Side Chains at the Interface of a Minibinder and a Rho RNA-Binding Domain Protein

The target was a Rho RNA-binding domain-containing protein from the Bacteroidota/Chlorobiota group, possibly a single domain of it: MSLIKKQPVKKTDEKKDVTINELIELLNNMGYRVRIEKGTFKGGFCLLREEKIFLLKKDLEQDKKISILASNIAEIGVEDIFIKPNLRELIENASTEEG

The starting design was a 78-residue minibinder: QSLNARLFPGMATYRMNLKELMRLLRKYGFYDEVEKLLNEKDEEKLGILMLIYGMSVAEKMAEEEGKPPAAEVIIDEQ

The predicted pose of the binder on its target:
């Protein structure tokens, strides 16, 4: 069964993009400017000229972007922040995967 | 708000200025990156390159120390 695409219909890909953007917006609301850059790094928190920046590798798979964003947001902690329930659950699951 | 040390208690923090960054880049064999830093004339682009390359060396240092790859990088332009 070779339909050019090895994956099933990619409706989840559109949802994954929405999730990625929501996680990025959450970081923005937490005071972090998100930069997506090419490089050999995976990503993490930076401070430049007192600017708080989250650096994310550009060419990551959608699931990897979500994992990196969610687990790092979990490191900050979201208990005092309003987050829609599905997104909060995602973040909490990323940290409690026996991290 | 810059409560970085308290905000990330389990994450390694690597602080460097341009001189230290270039030394670390040379240590880990990133010689092309050193040349790009030396040739960049735009201060905003230079800052971005320092972040990108700083994260790369920070991940290398974390590997050597046996620490998780997640790291915080602080760039000083001194």
């Amino acid at each position: 069964m070779s339909l050019i695409k090895k994956q099933p219909v990619k409706k989840t890909d559109e949802k994954k993009d929405v999730t990625i953007n929501e996680l990025i917006e959450l970081l923005n609301n937490m005071g972090y400017r998100v930069r997506i850059e090419k490089g050999t790094f995976k990503g993490g928190f930076c401070l430049l000229r007192e600017e708080k920046i989250f650096l994310l590798k550009k060419d990551l798979e959608q699931d990897k972007k979500i994992s990196i964003l969610a687990s790092n947001i979990a490191e900050i902690g979201v208990e005092d922040i309003f987050i829609k329930p599905n997104l909060r659950e995602l973040i909490e699951n990323a940290s409690t995967e026996e991290g | 708000q810059s409560l970085n040390a308290r905000l990330f208690p389990g994450m390694a923090t690597y602080r460097m200025n341009l001189k230290e960054l270039m030394r670390l880049l040379r240590k880990y064999g990133f010689y092309d990156e050193v040349e790009k830093l030396l040739n960049e004339k735009d201060e905003e682009k230079l800052g971005i390159l320092m972040l990108i390359y700083g994260m790369s060396v920070a991940e290398k240092m974390a590997e050597e120390e046996g620490k998780p790859p997640a790291a915080e990088v602080i760039i000083d332009e001194q």

The site centered on a target strand running from Gly43 to Leu48, flanked by a loop bearing Thr40, Phe41 and Lys42 and another bearing Arg49. The binder paired its second strand with this strand and laid its fourth helix against nearby side chains. All structures and outcomes here were computed, and none was tested by experiment. Each variant was made from the best design so far, called the parent, and compared with it.

The first variant had asparagine in place of Ile52, in the binder's fourth helix, and the change seemed to do nothing to predicted binding. Isoleucine had packed against the target's Glu37 and Phe41. Asparagine kept the Phe41 contact and hydrogen-bonded to the backbone of target Lys38, so a polar contact may have compensated for lost packing. Ile52 stayed.

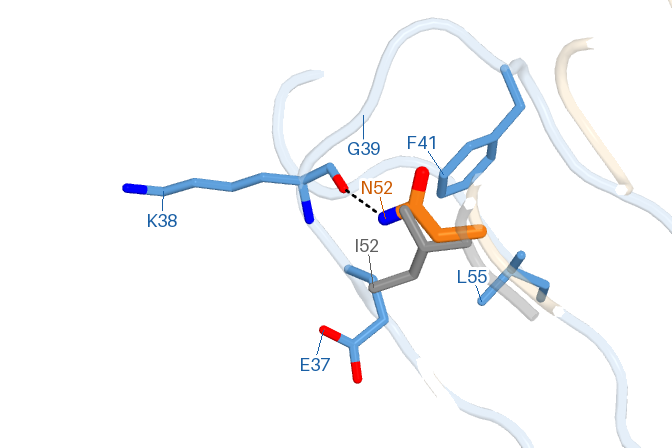
Asparagine in place of Ile52 near target Glu37, Lys38 and Phe41, with the old side chain gray, the new one orange and target residues blue. Only one of the repeated predictions is pictured each time, with dashes for its possible hydrogen bonds; the discussion ignores those that don't recur across predictions.

Modeled next were glutamate in place of Gln1, phenylalanine in place of Asn4 and methionine in place of Val73, which together appeared to impair binding severely. No reliable complex emerged. Only Val73 had made steady contacts, pairing its backbone with target Phe45 and Leu47, but no single mutation could be blamed.

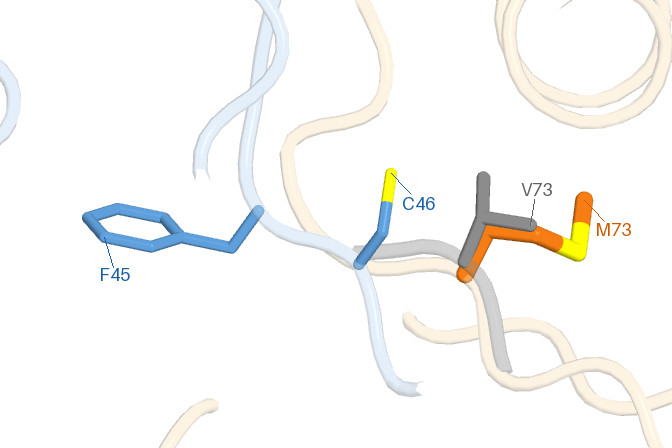
Methionine in place of Val73, laid onto the parent's pose near target Phe45 and Cys46.

With phenylalanine in place of Leu51, predicted binding trailed far behind that of the parent. Leucine had reached from the fourth helix to the target's Cys46, Leu48 and Ile53, whereas the variant had no dependable pose. Both side chains are hydrophobic, so the likely trouble was fitting a larger, rigid ring there.

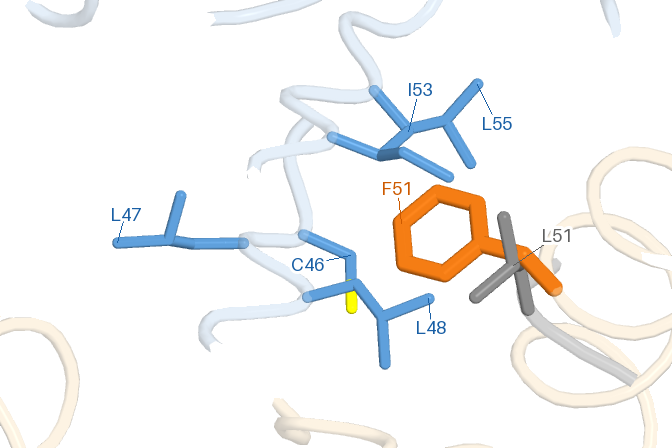
Phenylalanine in place of Leu51 near target Cys46, Leu48 and Ile53.

Following the introduction of tyrosine in place of Leu51, glutamine in place of Glu59 and lysine in place of Glu77, the modeled complex was far less stable. Its arrangement was uncertain. The variant again put a ring at position 51, removed the charge from a residue that had hydrogen-bonded to the backbone of target Lys42, and reversed a charge that had paired with target Arg49. Any of these could have contributed.

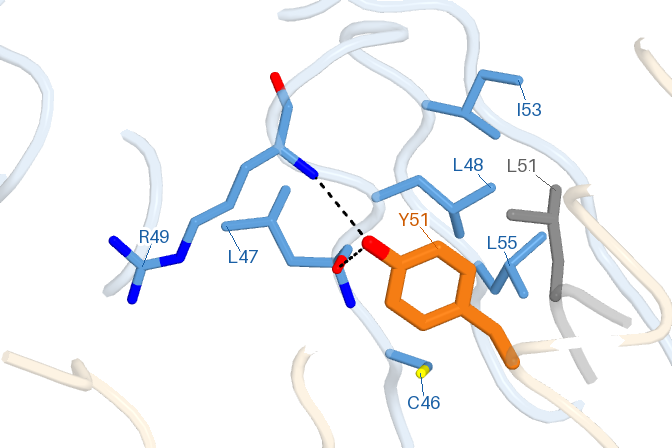
Tyrosine in place of Leu51 near target Cys46, Leu48 and Ile53.

The variant with tyrosine in place of Ile52 was predicted to be a far worse binder than the parent. Isoleucine's packing on target Glu37 and Phe41 gave way to a model too uncertain to interpret, leaving the cause unexplained.

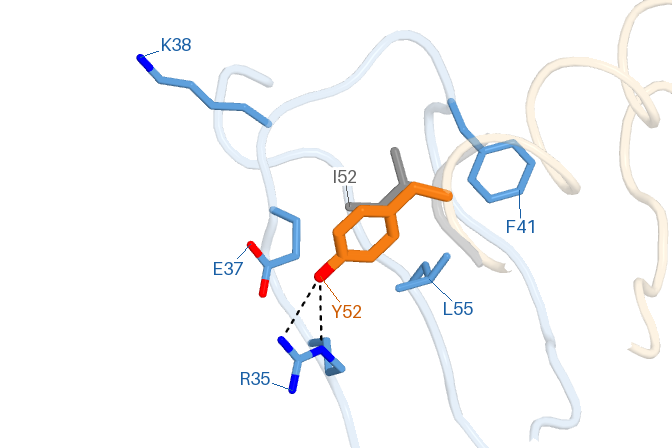
Tyrosine in place of Ile52 near target Arg35, Glu37 and Phe41.

Phenylalanine in place of Ile48, also in the fourth helix, seemed to make no difference to predicted binding. Isoleucine had rested on target Arg35, and the ring reached Glu37 as well. Elsewhere, binder Phe30 gained contact with target Thr40, and binder Ile52 with target Leu55. More contacts did not mean a better design, and Ile48 stayed.

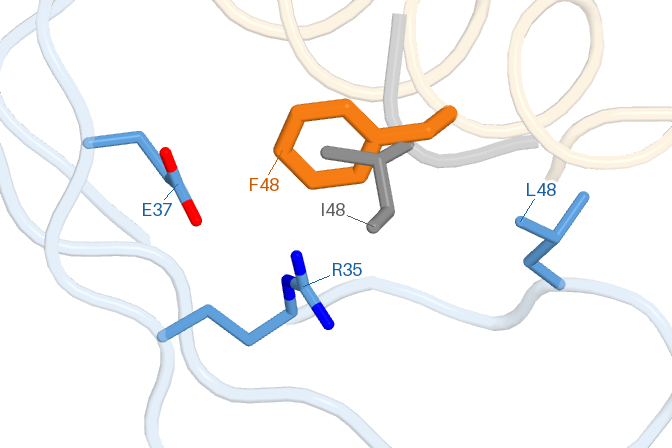
Phenylalanine in place of Ile48 near target Arg35, Glu37 and Leu48.

The next model combined leucine in place of Ser56, arginine in place of Glu72 and lysine in place of Val73, and binding appeared greatly impaired. No credible pose was found. Leucine could not supply the serine's hydrogen bond to target Thr40, and the other mutations put positive charges on the binder strand beside hydrophobic target residues Phe45 and Leu47. Their effects could not be separated.

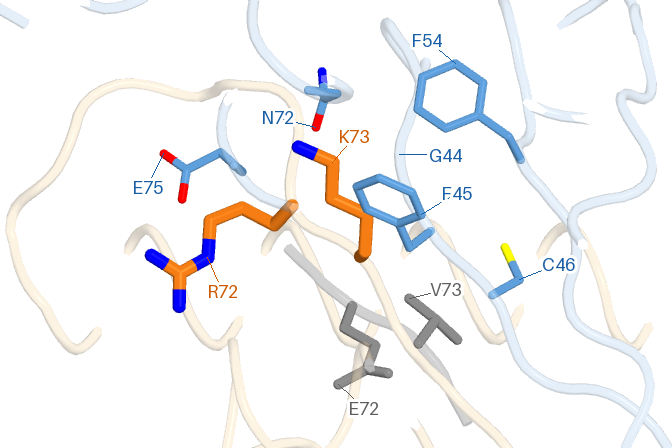
Lysine in place of Val73 and arginine in place of Glu72, laid onto the parent's pose near target Phe45, Cys46 and Glu75.

With lysine in place of Gly10, computed binding surpassed that of the parent. Neither residue at this loop position touched the target steadily, and binder Phe8 lost its packing on target Phe45, so the contacts did not explain the gain. Replacing a flexible glycine may have steadied the loop. This variant became the parent.

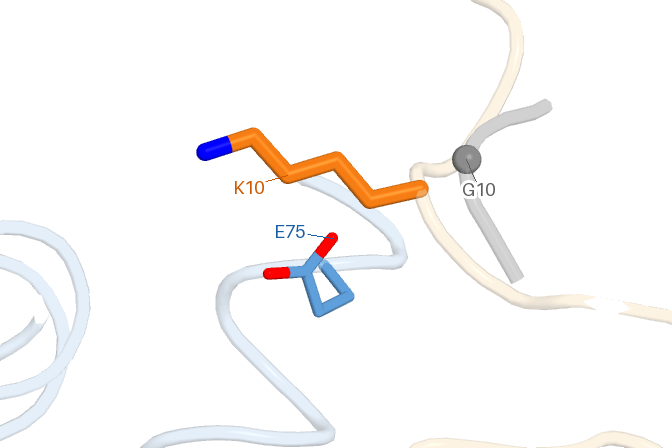
Lysine in place of Gly10 near target Glu75.

Following the mutation to valine in place of Ala71, the predicted complex was far more stable. Alanine, in the binder's second strand, had made backbone hydrogen bonds with target Phe45 alone, whereas valine paired with both Phe45 and Leu47. Binder Val73 gave up its bond to Phe45, suggesting that the pairing had shifted. Binder Leu7 now packed on target Leu47, and binder Phe8 on target Tyr32 and Phe45, although binder Glu43 and Glu72 lost contacts. Valine branches close to the backbone and favors strands, which may have settled this arrangement. The mutation was carried forward.

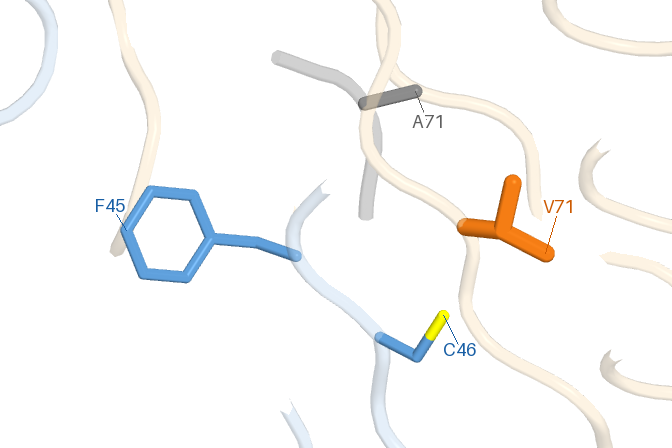
Valine in place of Ala71 near target Phe45 and Cys46, with the old binder laid onto the new pose.

The variant with aspartate in place of Glu43 was expected to be about as good a binder as the parent. Glutamate, in the fourth helix, had only grazed target Arg49, so little was probably at stake when the shorter acid lost touch. Binder Leu7 also left target Leu47. The parent was retained.

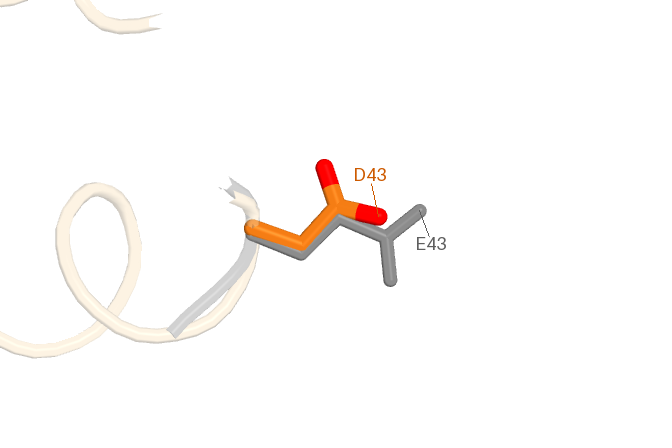
Aspartate in place of Glu43, with no target residue near enough to draw.

Aspartate in place of Glu59 seemed to hurt predicted binding badly. Glutamate had packed on target Phe41 and Lys42 and hydrogen-bonded to the backbone of Lys42 and Gly43. Aspartate held only Lys42. The pose shifted, and binder Leu7, Phe8 and Met11 lost packing on target Leu47, Tyr32 and Phe45, respectively. Since the charge was unchanged, the missing carbon of reach probably mattered.

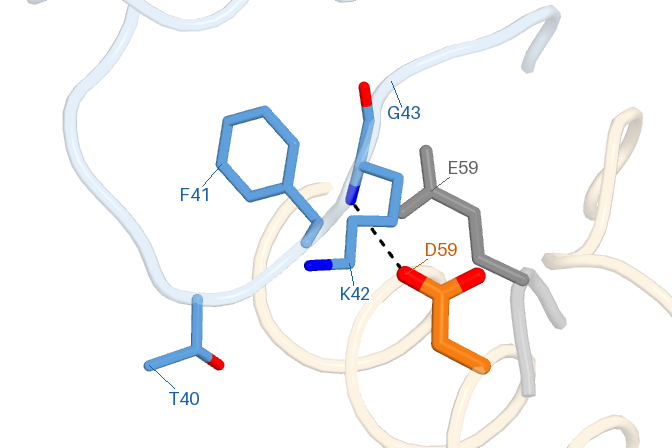
Aspartate in place of Glu59 near target Phe41, Lys42 and Gly43.

Tyrosine in place of Ile52 was modeled again, now on a parent with Lys10 and Val71, and appeared to leave binding about the same. The ring kept isoleucine's packing on target Glu37 and Phe41, reached Leu55, and hydrogen-bonded to Arg35 and Glu37. Tyrosine could evidently fit, so its earlier result seemed to depend on the rest of the binder. Ile52 again stayed.

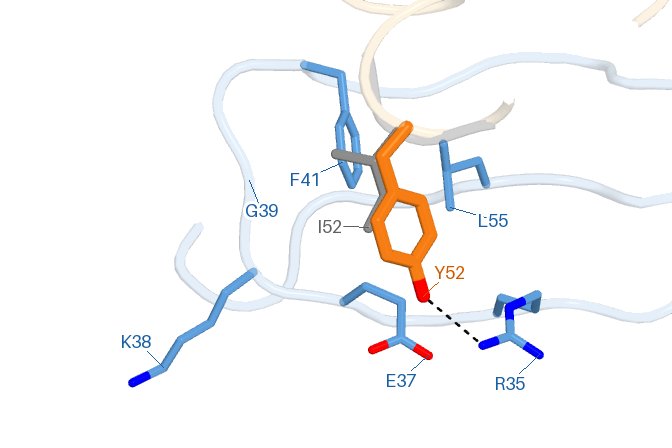
Tyrosine in place of Ile52 near target Arg35, Glu37, Phe41 and Leu55.

With proline in place of Glu43, aspartate in place of Ile74 and glutamate in place of Asp76, predicted binding fell far short of the parent's. Proline still skimmed target Arg49, Asp74 newly touched target Leu47, and position 76 stayed free. The pose moved, however, and binder Leu7 and Phe8 lost packing on target Leu47, Tyr32 and Phe45. Proline may have disturbed the fourth helix, but it was not tested alone.

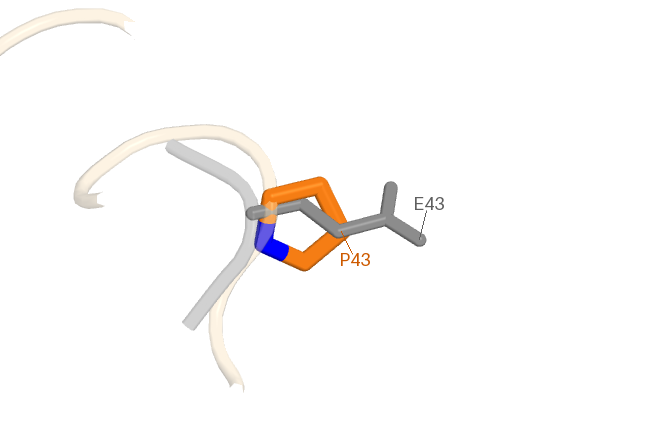
Proline in place of Glu43, with no target residue within drawing range.

After lysine in place of Glu43, methionine in place of Val71 and tryptophan in place of Val73, the computed complex was much less stable. Lysine lost the faint contact with target Arg49. Both strand residues kept their backbone pairing, and methionine added packing on target Cys46. Yet binder Ile48, Leu51 and Met55 lost contact with target Arg35, Leu48 and Gly43, respectively. The bulkier strand may have displaced the helix, though the charge reversal could also have contributed.

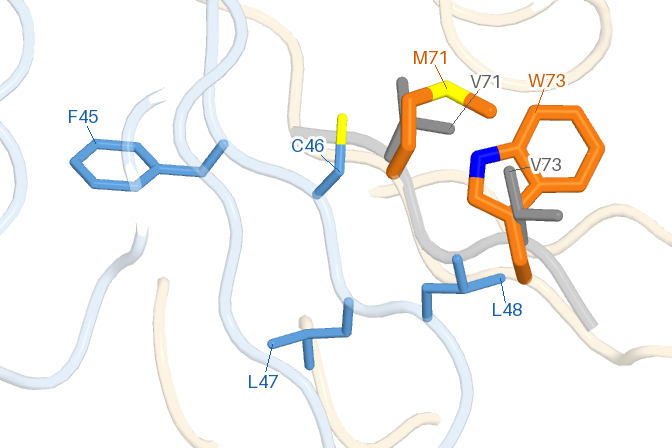
Methionine in place of Val71 and tryptophan in place of Val73 near target Phe45, Cys46, Leu47 and Leu48.

The variant with asparagine in place of Glu59 was modeled as a much poorer binder than the parent. Asparagine only brushed target Phe41 and Lys42 and lost glutamate's hydrogen bonds to that loop. Binder Leu7 and Phe8 again left target Leu47 and Tyr32. Asparagine is as short as aspartate, supporting the inference that this position needed reach.

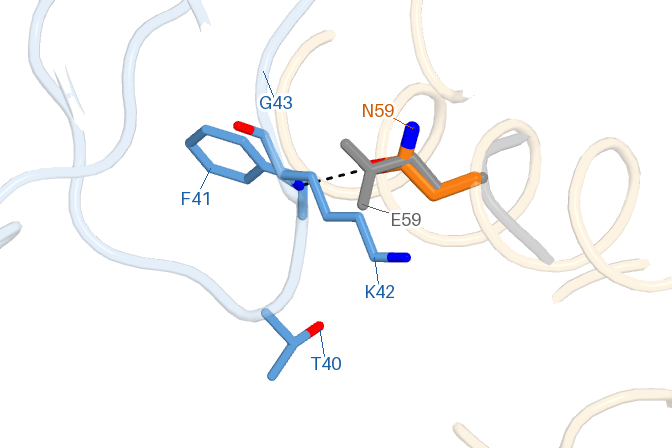
Asparagine in place of Glu59 near target Phe41, Lys42 and Gly43.

Alanine in place of Asn4, alanine in place of Val34 and aspartate in place of Ile74 together seemed to help predicted binding. In the first helix, Asn4 had packed on target Leu47, which alanine scarcely reached. Positions 34 and 74 made no steady target contact before or after. The gains lay elsewhere, with binder Phe8 packing on target Leu47 and binder Asp76 forming a salt bridge with target Arg49. The smaller residue at position 4 may have made room for Phe8, but no mutation could be credited alone. All three entered the new parent.

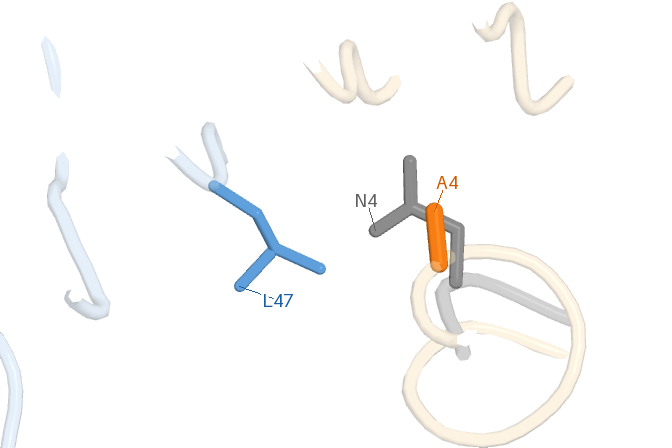
Alanine in place of Asn4 near target Leu47.

Tyrosine in place of Ile48 was then modeled and appeared to leave binding unaffected. It kept isoleucine's contact with target Arg35 and added target Leu48. As with phenylalanine, there seemed to be room for a ring but no reward, and isoleucine remained.

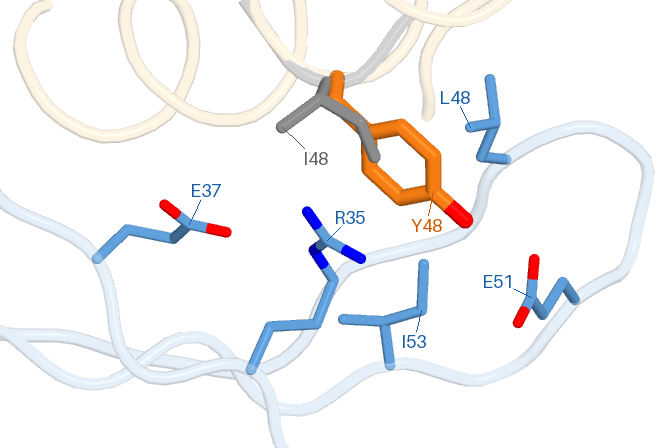
Tyrosine in place of Ile48 near target Arg35, Glu37 and Leu48.

With leucine in place of Ile75, predicted binding resembled that of the parent. Both isomers packed from the binder's terminal loop onto target Leu48 and Arg49, suggesting that the position of the branch mattered little. The parent stood.

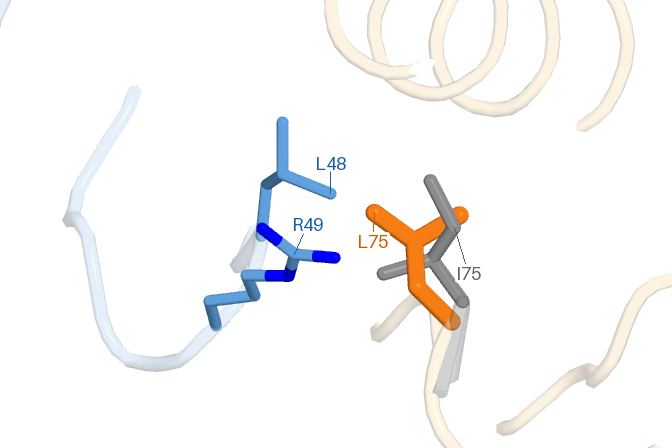
Leucine in place of Ile75 near target Leu48 and Arg49.

The best design overall carried Ala4, Lys10, Ala34, Val71 and Asp74. It had a confidently modeled interface and was predicted to bind far better than the starting design.

Its sequence was: QSLAARLFPKMATYRMNLKELMRLLRKYGFYDEAEKLLNEKDEEKLGILMLIYGMSVAEKMAEEEGKPPAVEVDIDEQ

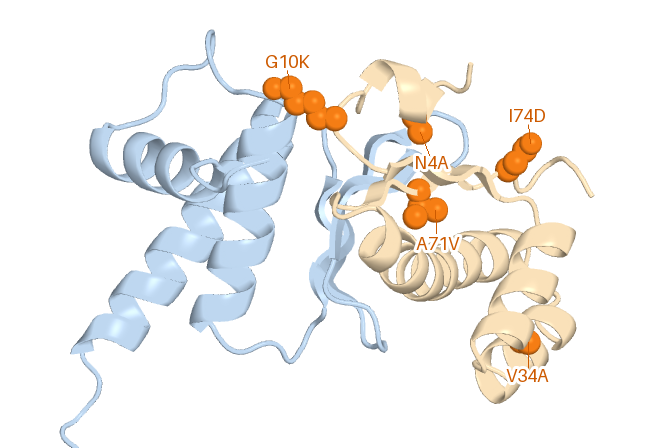
The whole final complex, with the target pale blue, the binder pale orange and side chains that differ from the start as orange spheres.

The predictions favored a binder that paired a strand with the target's Phe45 and Leu47, using valines at positions 71 and 73, and covered those target side chains with hydrophobic Leu3, Leu7, Phe8 and Met11. On the binder's fourth helix they favored leucine at 51 against target Cys46, Leu48 and Ile53, and the long glutamate at 59 against the backbone of target Lys42 and Gly43. Between them, binder Met55 covered target Phe41 and Leu55, and binder Ser56 hydrogen-bonded to target Thr40. The binder's acidic Glu43 and Asp76 paired with target Arg49.

Binder positions 48 and 75 accepted the alternatives tried, as did 52, depending on the parent. The predictions argued against a ring at 51 and a shorter side chain at 59. Bulky or charged replacements for the strand valines and proline at 43 also looked unfavorable, though these were seen only alongside other mutations.